# Reading a minibinder interface, one swap at a time

The target is a putative lipoprotein from Alphaproteobacteria, possibly a single domain of it: MSIDIPTFLPEDYFDRQLAAFGMFIDRFGTVQRQFRVTIDGRRTDDGFILDEYFVYDDGALETRQWIVTACGDGLYRGECADVLGHATGRLTDNVLSWHYKFNLPMFGRKVTVLFDDVMALQDGSVMVNRAKVSKWGILLGEVLITFRPVS

The starting binder is a helical protein of 90 residues: DLASEAISLIGLLDAELAKTGVVSDDMADGMYIVLRNFAKRIEHGVLSDKEIEDIKSALKNSETFKRVKANQDEYAKNFPGLKEYIALVN

This is the structural model for those sequences.
Amino acid sequence: MSIDIPTFLPEDYFDRQLAAFGMFIDRFGTVQRQFRVTIDGRRTDDGFILDEYFVYDDGALETRQWIVTACGDGLYRGECADVLGHATGRLTDNVLSWHYKFNLPMFGRKVTVLFDDVMALQDGSVMVNRAKVSKWGILLGEVLITFRPVS
Amino acid sequence: DLASEAISLIGLLDAELAKTGVVSDDMADGMYIVLRNFAKRIEHGVLSDKEIEDIKSALKNSETFKRVKANQDEYAKNFPGLKEYIALVN
């Protein structure tokens, strides 16, 4: 029995409130952080906006806002305060790749790292994201996140 | 292999230093990654004696490392454990 690949349109999927659960696993296999994200997403005329509210396992809080433009032909562009330049994405079937440089808190300060994400929509409106986090071409770790609609 | 990864990054940092003439925050981050990973891999026993010596040799010959080491008191303010990691090279 094969699985059915759902239709993925980011503008539609993200036009809702989402809950996400994730973790950062370092390159040595250790889970360094766990977190939950509440995401308030809304469609716009040319894309969507995500308001993200992080709660980390140490009690730290973080907010992010993504302003995403659908550029046509499965291409996406994103803006976020801690992103250098802009993010770029490509949708192929049910998979959105997403690439950006981010000022990540580490070493007691912000460090510019590269994020290479793949997000795959599955049945039941569950989305699975794996992000590779690197600096100078060296893998620092991976972020694994699952998303689901809130009711 | 683990030694090749470290040596490649050291090379990239030195090439950038040759281009810029200064160690930027990004380059210091890169050198700290090399040093911390080296220390952690020694601690976990995942490097052979040859890999350890190859990494030490590359660090000792690195202009980026020499500059970080020469200014290690200042860098240590923002890089936890830096002085201990540098000490492992020598």

The target site combines strand residues (Arg109, Val111, Lys135, Ile138, Leu139 and Leu140) with loop residues (Arg27, Phe28, Phe107, Trp136 and Gly137). Every structure and outcome here comes from computation, not measurement. Each design makes one swap in the baseline, the best binder so far, and is judged against it.

## p.Asp26Val

What happens when valine replaces this aspartate in helix 2? Binding is predicted to weaken sharply. The binder's Asp26 forms a salt bridge with target Lys135 and a backbone hydrogen bond with target Trp136. The new design has no reliable placement, plausibly because valine cannot pair with the lysine's charge.

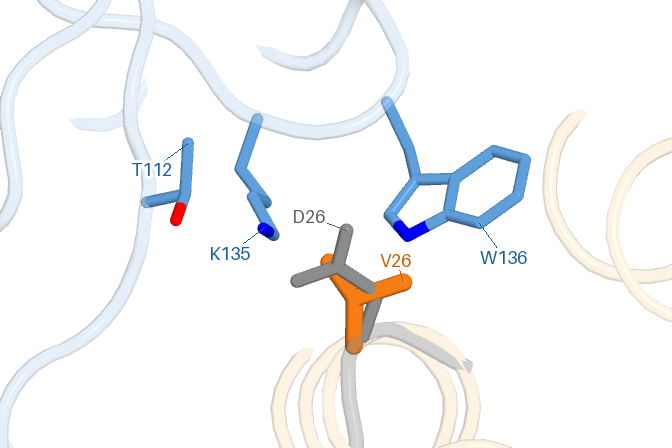
The p.Asp26Val swap, overlaid on the baseline pose, with the old side chain gray, the new one orange, and target Lys135 and Trp136 blue. The close-ups each come from a single predicted structure, whose polar contacts are dashed; only those that persist from model to model count as bonds in the text.

## p.Asp26Leu

How does the longer leucine fare here? It is strongly disfavored by the calculation, and its position on the target is uncertain. Like valine, leucine offers target Lys135 no negative charge, which may matter more than reach.

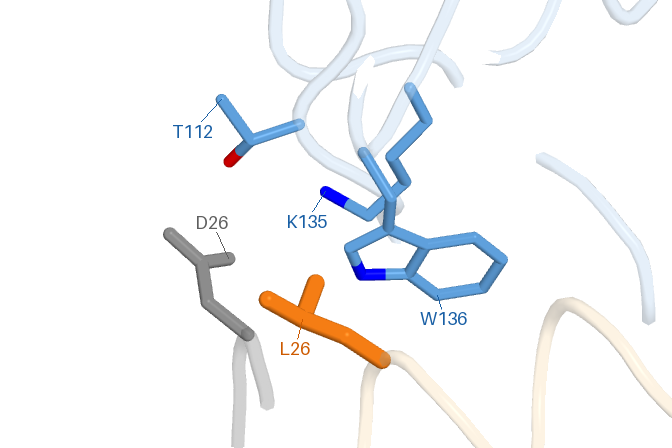
The p.Asp26Leu swap beside target Lys135 and Trp136.

## p.Ile33Val

What does removing a single carbon from this helix 2 side chain do? The design is far inferior by the score. The binder's Ile33 rests against target Lys135, Ile138 and Leu140. Valine may leave that patch underfilled, though there is no dependable model to show it.

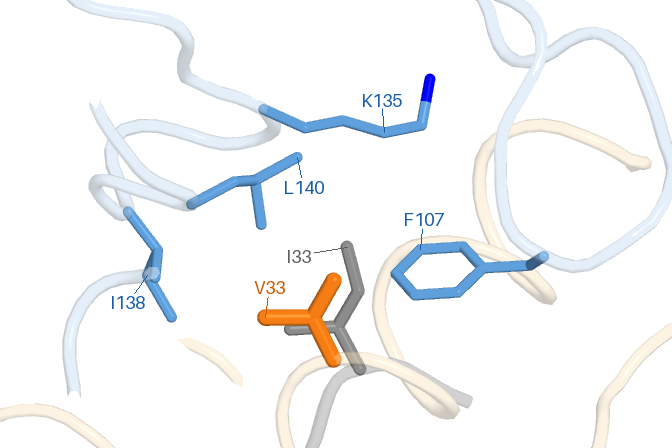
The p.Ile33Val swap among target Phe107, Lys135, Ile138 and Leu140.

## p.Glu16Ile

Does a hydrophobic residue suit position 16 in helix 1? Isoleucine is predicted to destabilize the complex greatly. The binder's Glu16 lies against target Trp136. A branched side chain may fit that ring less well than flexible glutamate, but the new contacts cannot be trusted.

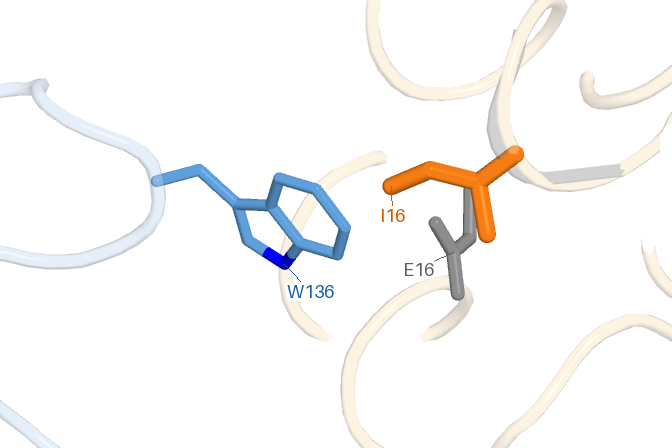
The p.Glu16Ile swap near target Trp136, overlaid on the baseline pose.

## p.Leu9Lys

What about a positive charge at position 9 in helix 1? This design is predicted to bind worse, with no clear docking arrangement. The binder's Leu9 touches target Trp136 and Ile138, nonpolar neighbors that probably offer lysine little compensation for shedding water.

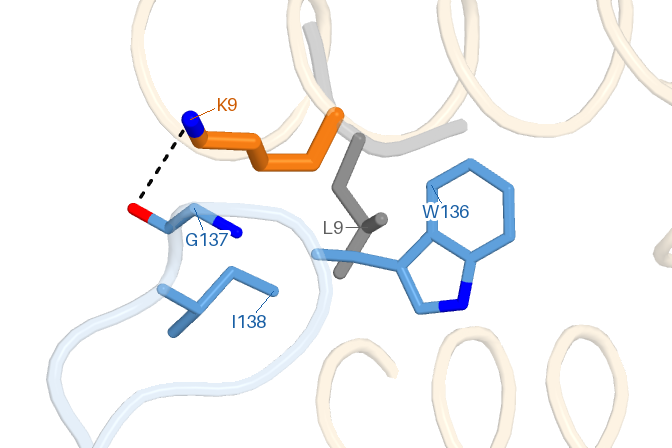
The p.Leu9Lys swap beside target Trp136 and Ile138.

## p.Asp29Glu

Suppose this acid in helix 2 grows by one carbon: what follows? The calculation heavily disfavors it and finds no convincing pose. The binder's Asp29 pairs with target Arg109 while sitting against target Val111. Glutamate keeps the charge, so length is the likely problem.

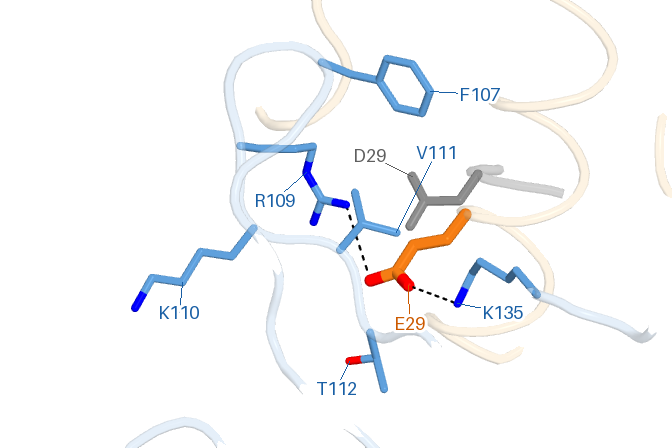
The p.Asp29Glu swap with target Phe107, Arg109, Val111 and Lys135.

## p.Asp29Ser

And a small, neutral serine in the same place? Predicted binding is much weaker, and the placement is unresolved. Serine cannot form the salt bridge to target Arg109. Together, the two swaps suggest that position 29 needs both charge and a particular reach.

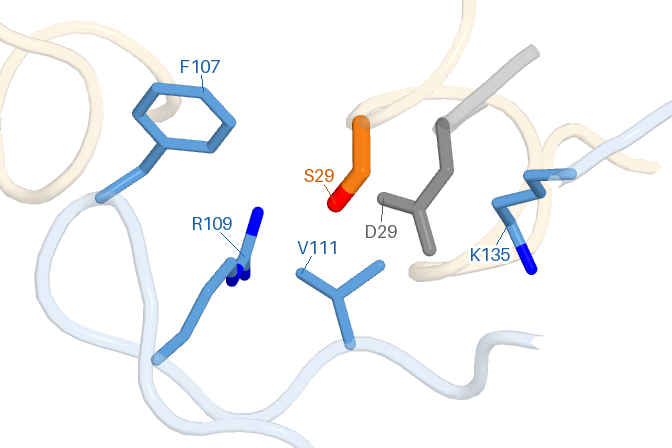
The p.Asp29Ser swap near target Arg109 and Val111.

## p.Glu5Phe

How does an aromatic ring do early in helix 1? It is predicted to bind far worse. The binder's Glu5 makes a salt bridge with target Arg27 and leans on target Ile138. No trustworthy pose emerges, but losing that charge pair is a plausible cause. The starting binder remains the baseline.

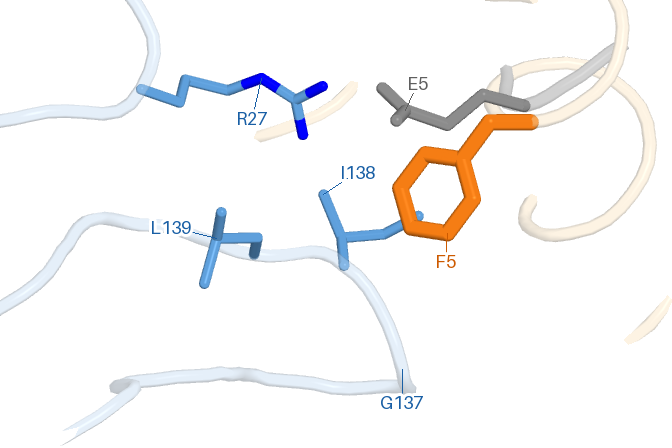
The p.Glu5Phe swap near target Arg27 and Ile138, overlaid on the baseline pose.

## p.Phe79Tyr

What comes of adding a hydroxyl to this loop residue? The swap is predicted to strengthen binding, and Tyr79 enters the baseline. Phenylalanine only grazes target Phe107 and Arg109, while tyrosine grazes just the arginine. Such faint contacts do not explain the gain.

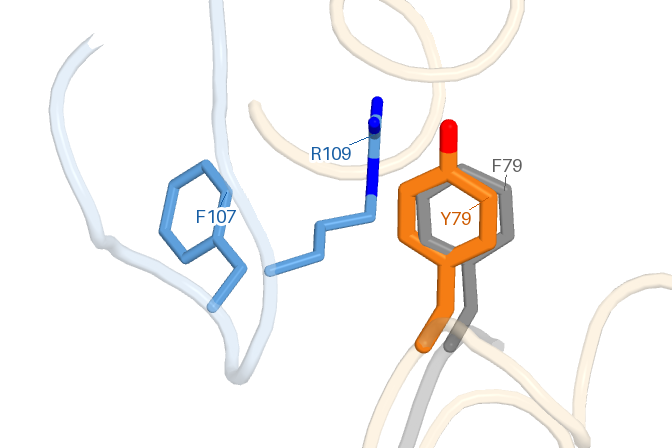
The p.Phe79Tyr swap beside target Phe107 and Arg109.

## p.Glu16Lys

What if the charge at position 16 is reversed? The design is inferior by the score. Glutamate lies on target Trp136, whereas lysine finds no lasting partner. That tryptophan also loses its contact with binder Leu13, picks up binder Asp29 and Ile33, and changes its hydrogen bonding with binder Asp26. This rearranged grip may be less effective.

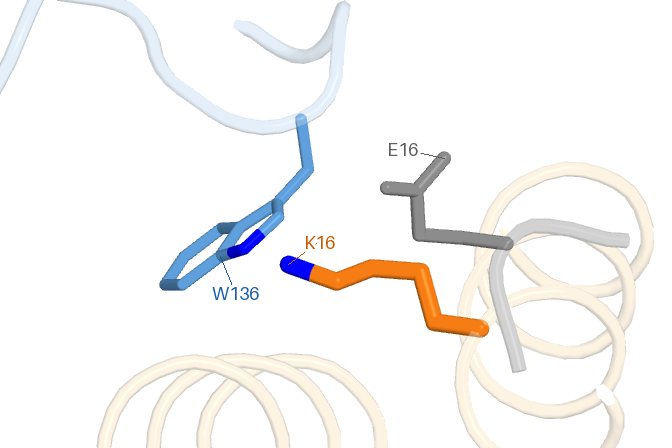
The p.Glu16Lys swap next to target Trp136.

## p.His44Asn

Does trading a ring for an amide in helix 2 matter? Predicted binding is about the same, so the baseline stands. The binder's His44 sits against target Phe28, which asparagine only brushes. This contact seems to contribute little.

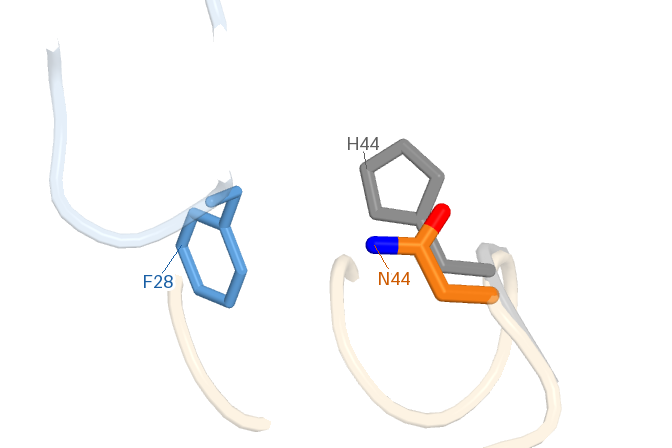
The p.His44Asn swap next to target Phe28.

## p.Leu9Lys with Tyr79 present

How does lysine at position 9 fare in the current baseline? It is predicted to destabilize the complex severely, and the binder again cannot be placed with confidence. The likely cost is still a charge where leucine covers target Trp136 and Ile138.

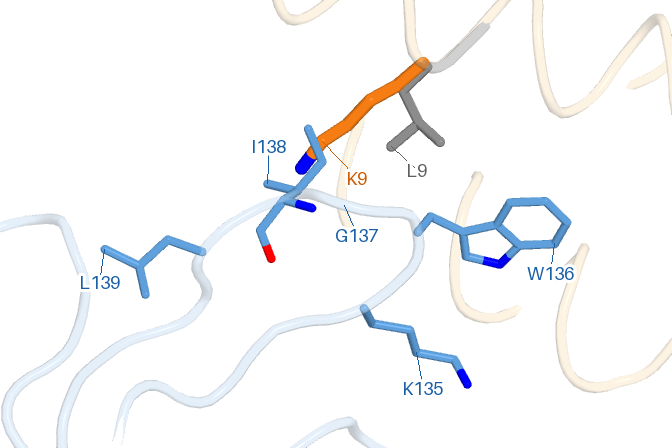
The p.Leu9Lys swap near target Trp136 and Ile138, overlaid on the baseline pose.

## p.Leu9Ala

What about trimming that leucine to alanine? The calculation favors it, and Ala9 is carried forward. Alanine gives up target Trp136 but keeps target Ile138, while binder Glu5 gains a hydrogen bond to the backbone of target Leu139. A small nonpolar residue may let helix 1 settle against the strand without the charge that lysine brings.

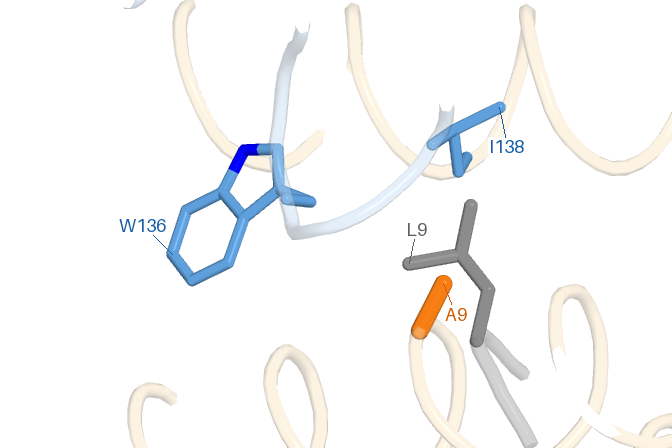
The p.Leu9Ala swap beside target Trp136 and Ile138.

## p.Asp26Leu with Ala9 and Tyr79 present

Does leucine at position 26 behave differently now? It is again predicted to bind far worse. Aspartate's salt bridge to target Lys135 and hydrogen bonds to target Trp136 give way to leucine contacts with target Met106, Val111, Trp136 and Leu140. The binder shifts, and its Glu5 loses target Arg27, Ile138 and Leu139. New packing apparently cannot repay the lost polar anchors.

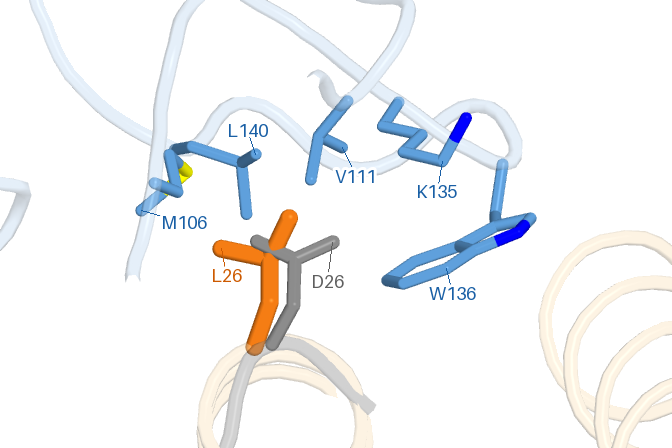
The p.Asp26Leu swap among target Met106, Val111, Lys135, Trp136 and Leu140, with the old binder overlaid on the new pose.

## p.Arg41Gly

What follows from removing this helix 2 side chain altogether? The swap is predicted to stabilize the complex, and Gly41 joins the baseline. The binder's Arg41 sits near target Arg27, so its removal probably relieves repulsion between positive charges. Glycine only skims target Phe28, but binder Leu2 now meets target Arg27 and Phe28, while binder Glu5 lifts off target Ile138.

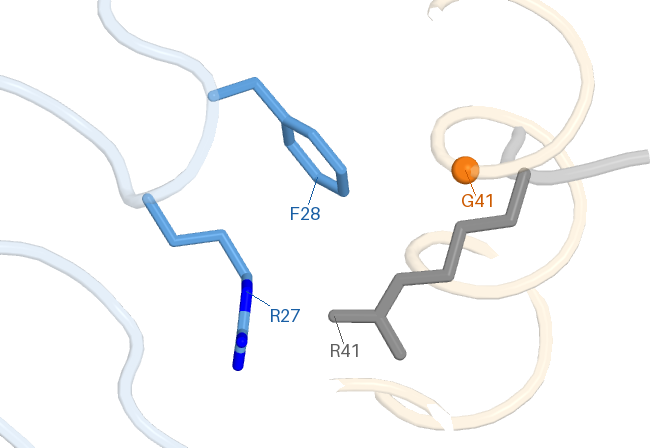
The p.Arg41Gly swap beside target Arg27 and Phe28.

## p.Asn78Asp

What does a new negative charge in helix 4 do? The design is roughly level by the score and is not kept. Asparagine lightly touches target Phe107, and aspartate also brushes target Arg109 without forming a salt bridge. Elsewhere, binder Asp26 loses a hydrogen bond to target Trp136. A nearby opposite charge does not guarantee a gain.

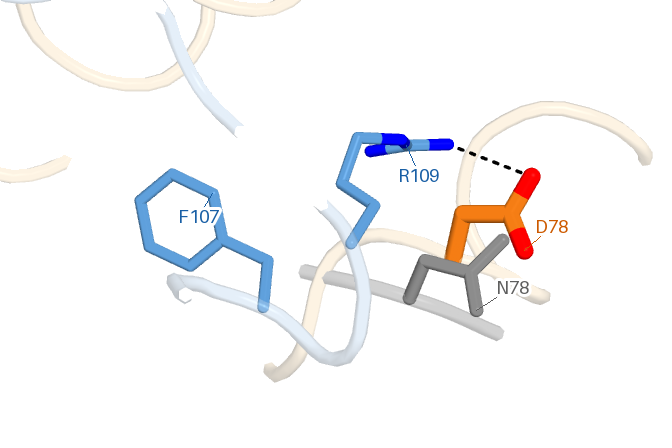
The p.Asn78Asp swap near target Phe107 and Arg109.

## p.Leu13Trp

How does a bulky ring fare at position 13 in helix 1? Predicted binding is essentially unchanged, and Leu13 stays. Leucine contacts target Trp136, and tryptophan also reaches target Ile138. Losses may offset this: binder Glu16 leaves target Trp136, binder Asp26 drops a hydrogen bond to it, and binder Ile33 leaves target Lys135.

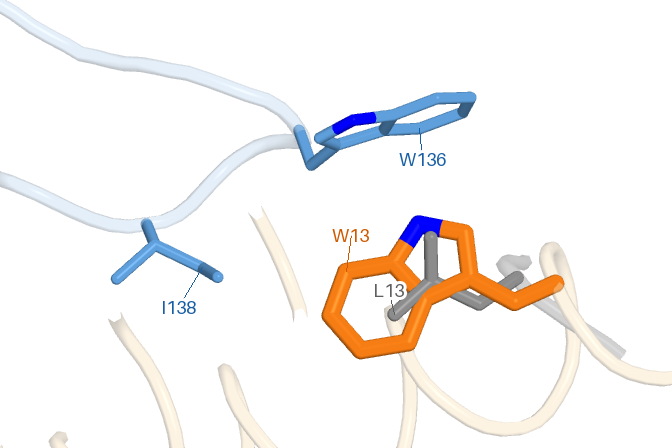
The p.Leu13Trp swap beside target Trp136 and Ile138.

## What this target wants from a binder

The best design, predicted to bind far better than the start, carries p.Leu9Ala + p.Arg41Gly + p.Phe79Tyr: DLASEAISAIGLLDAELAKTGVVSDDMADGMYIVLRNFAKGIEHGVLSDKEIEDIKSALKNSETFKRVKANQDEYAKNYPGLKEYIALVN

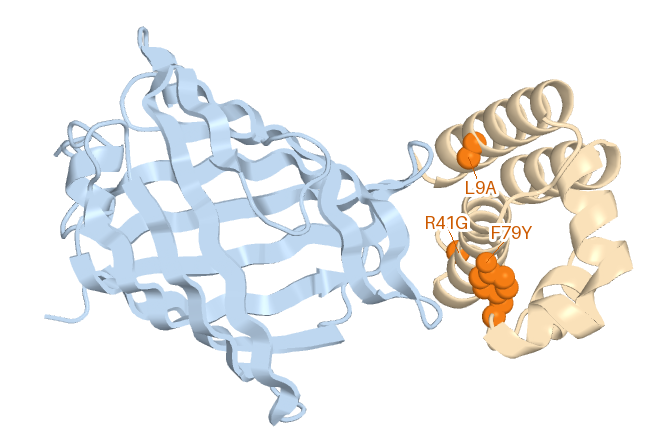
The final complex, with the target pale blue, the binder pale orange, and p.Leu9Ala + p.Arg41Gly + p.Phe79Tyr as orange spheres.

The predictions favor acids matched to the target's positive charges: binder Glu5, Asp26 and Asp29 facing target Arg27, Lys135 and Arg109, respectively. They also favor isoleucine at binder position 33 against target Ile138 and Leu140, and glutamate at 16, which joins binder Leu12, Leu13 and Met27 around target Trp136. Binder position 9 does best with alanine, 41 with glycine instead of arginine, and 79 with tyrosine, which rests on target Phe107 in the final model.

The calculation disfavors hydrophobic replacements at binder positions 5, 16 and 26, lysine at 9 or 16, glutamate or serine at 29, and valine at 33. The swaps tried at 13, 44 and 78 make little difference, so an added contact alone is a poor guide to predicted binding.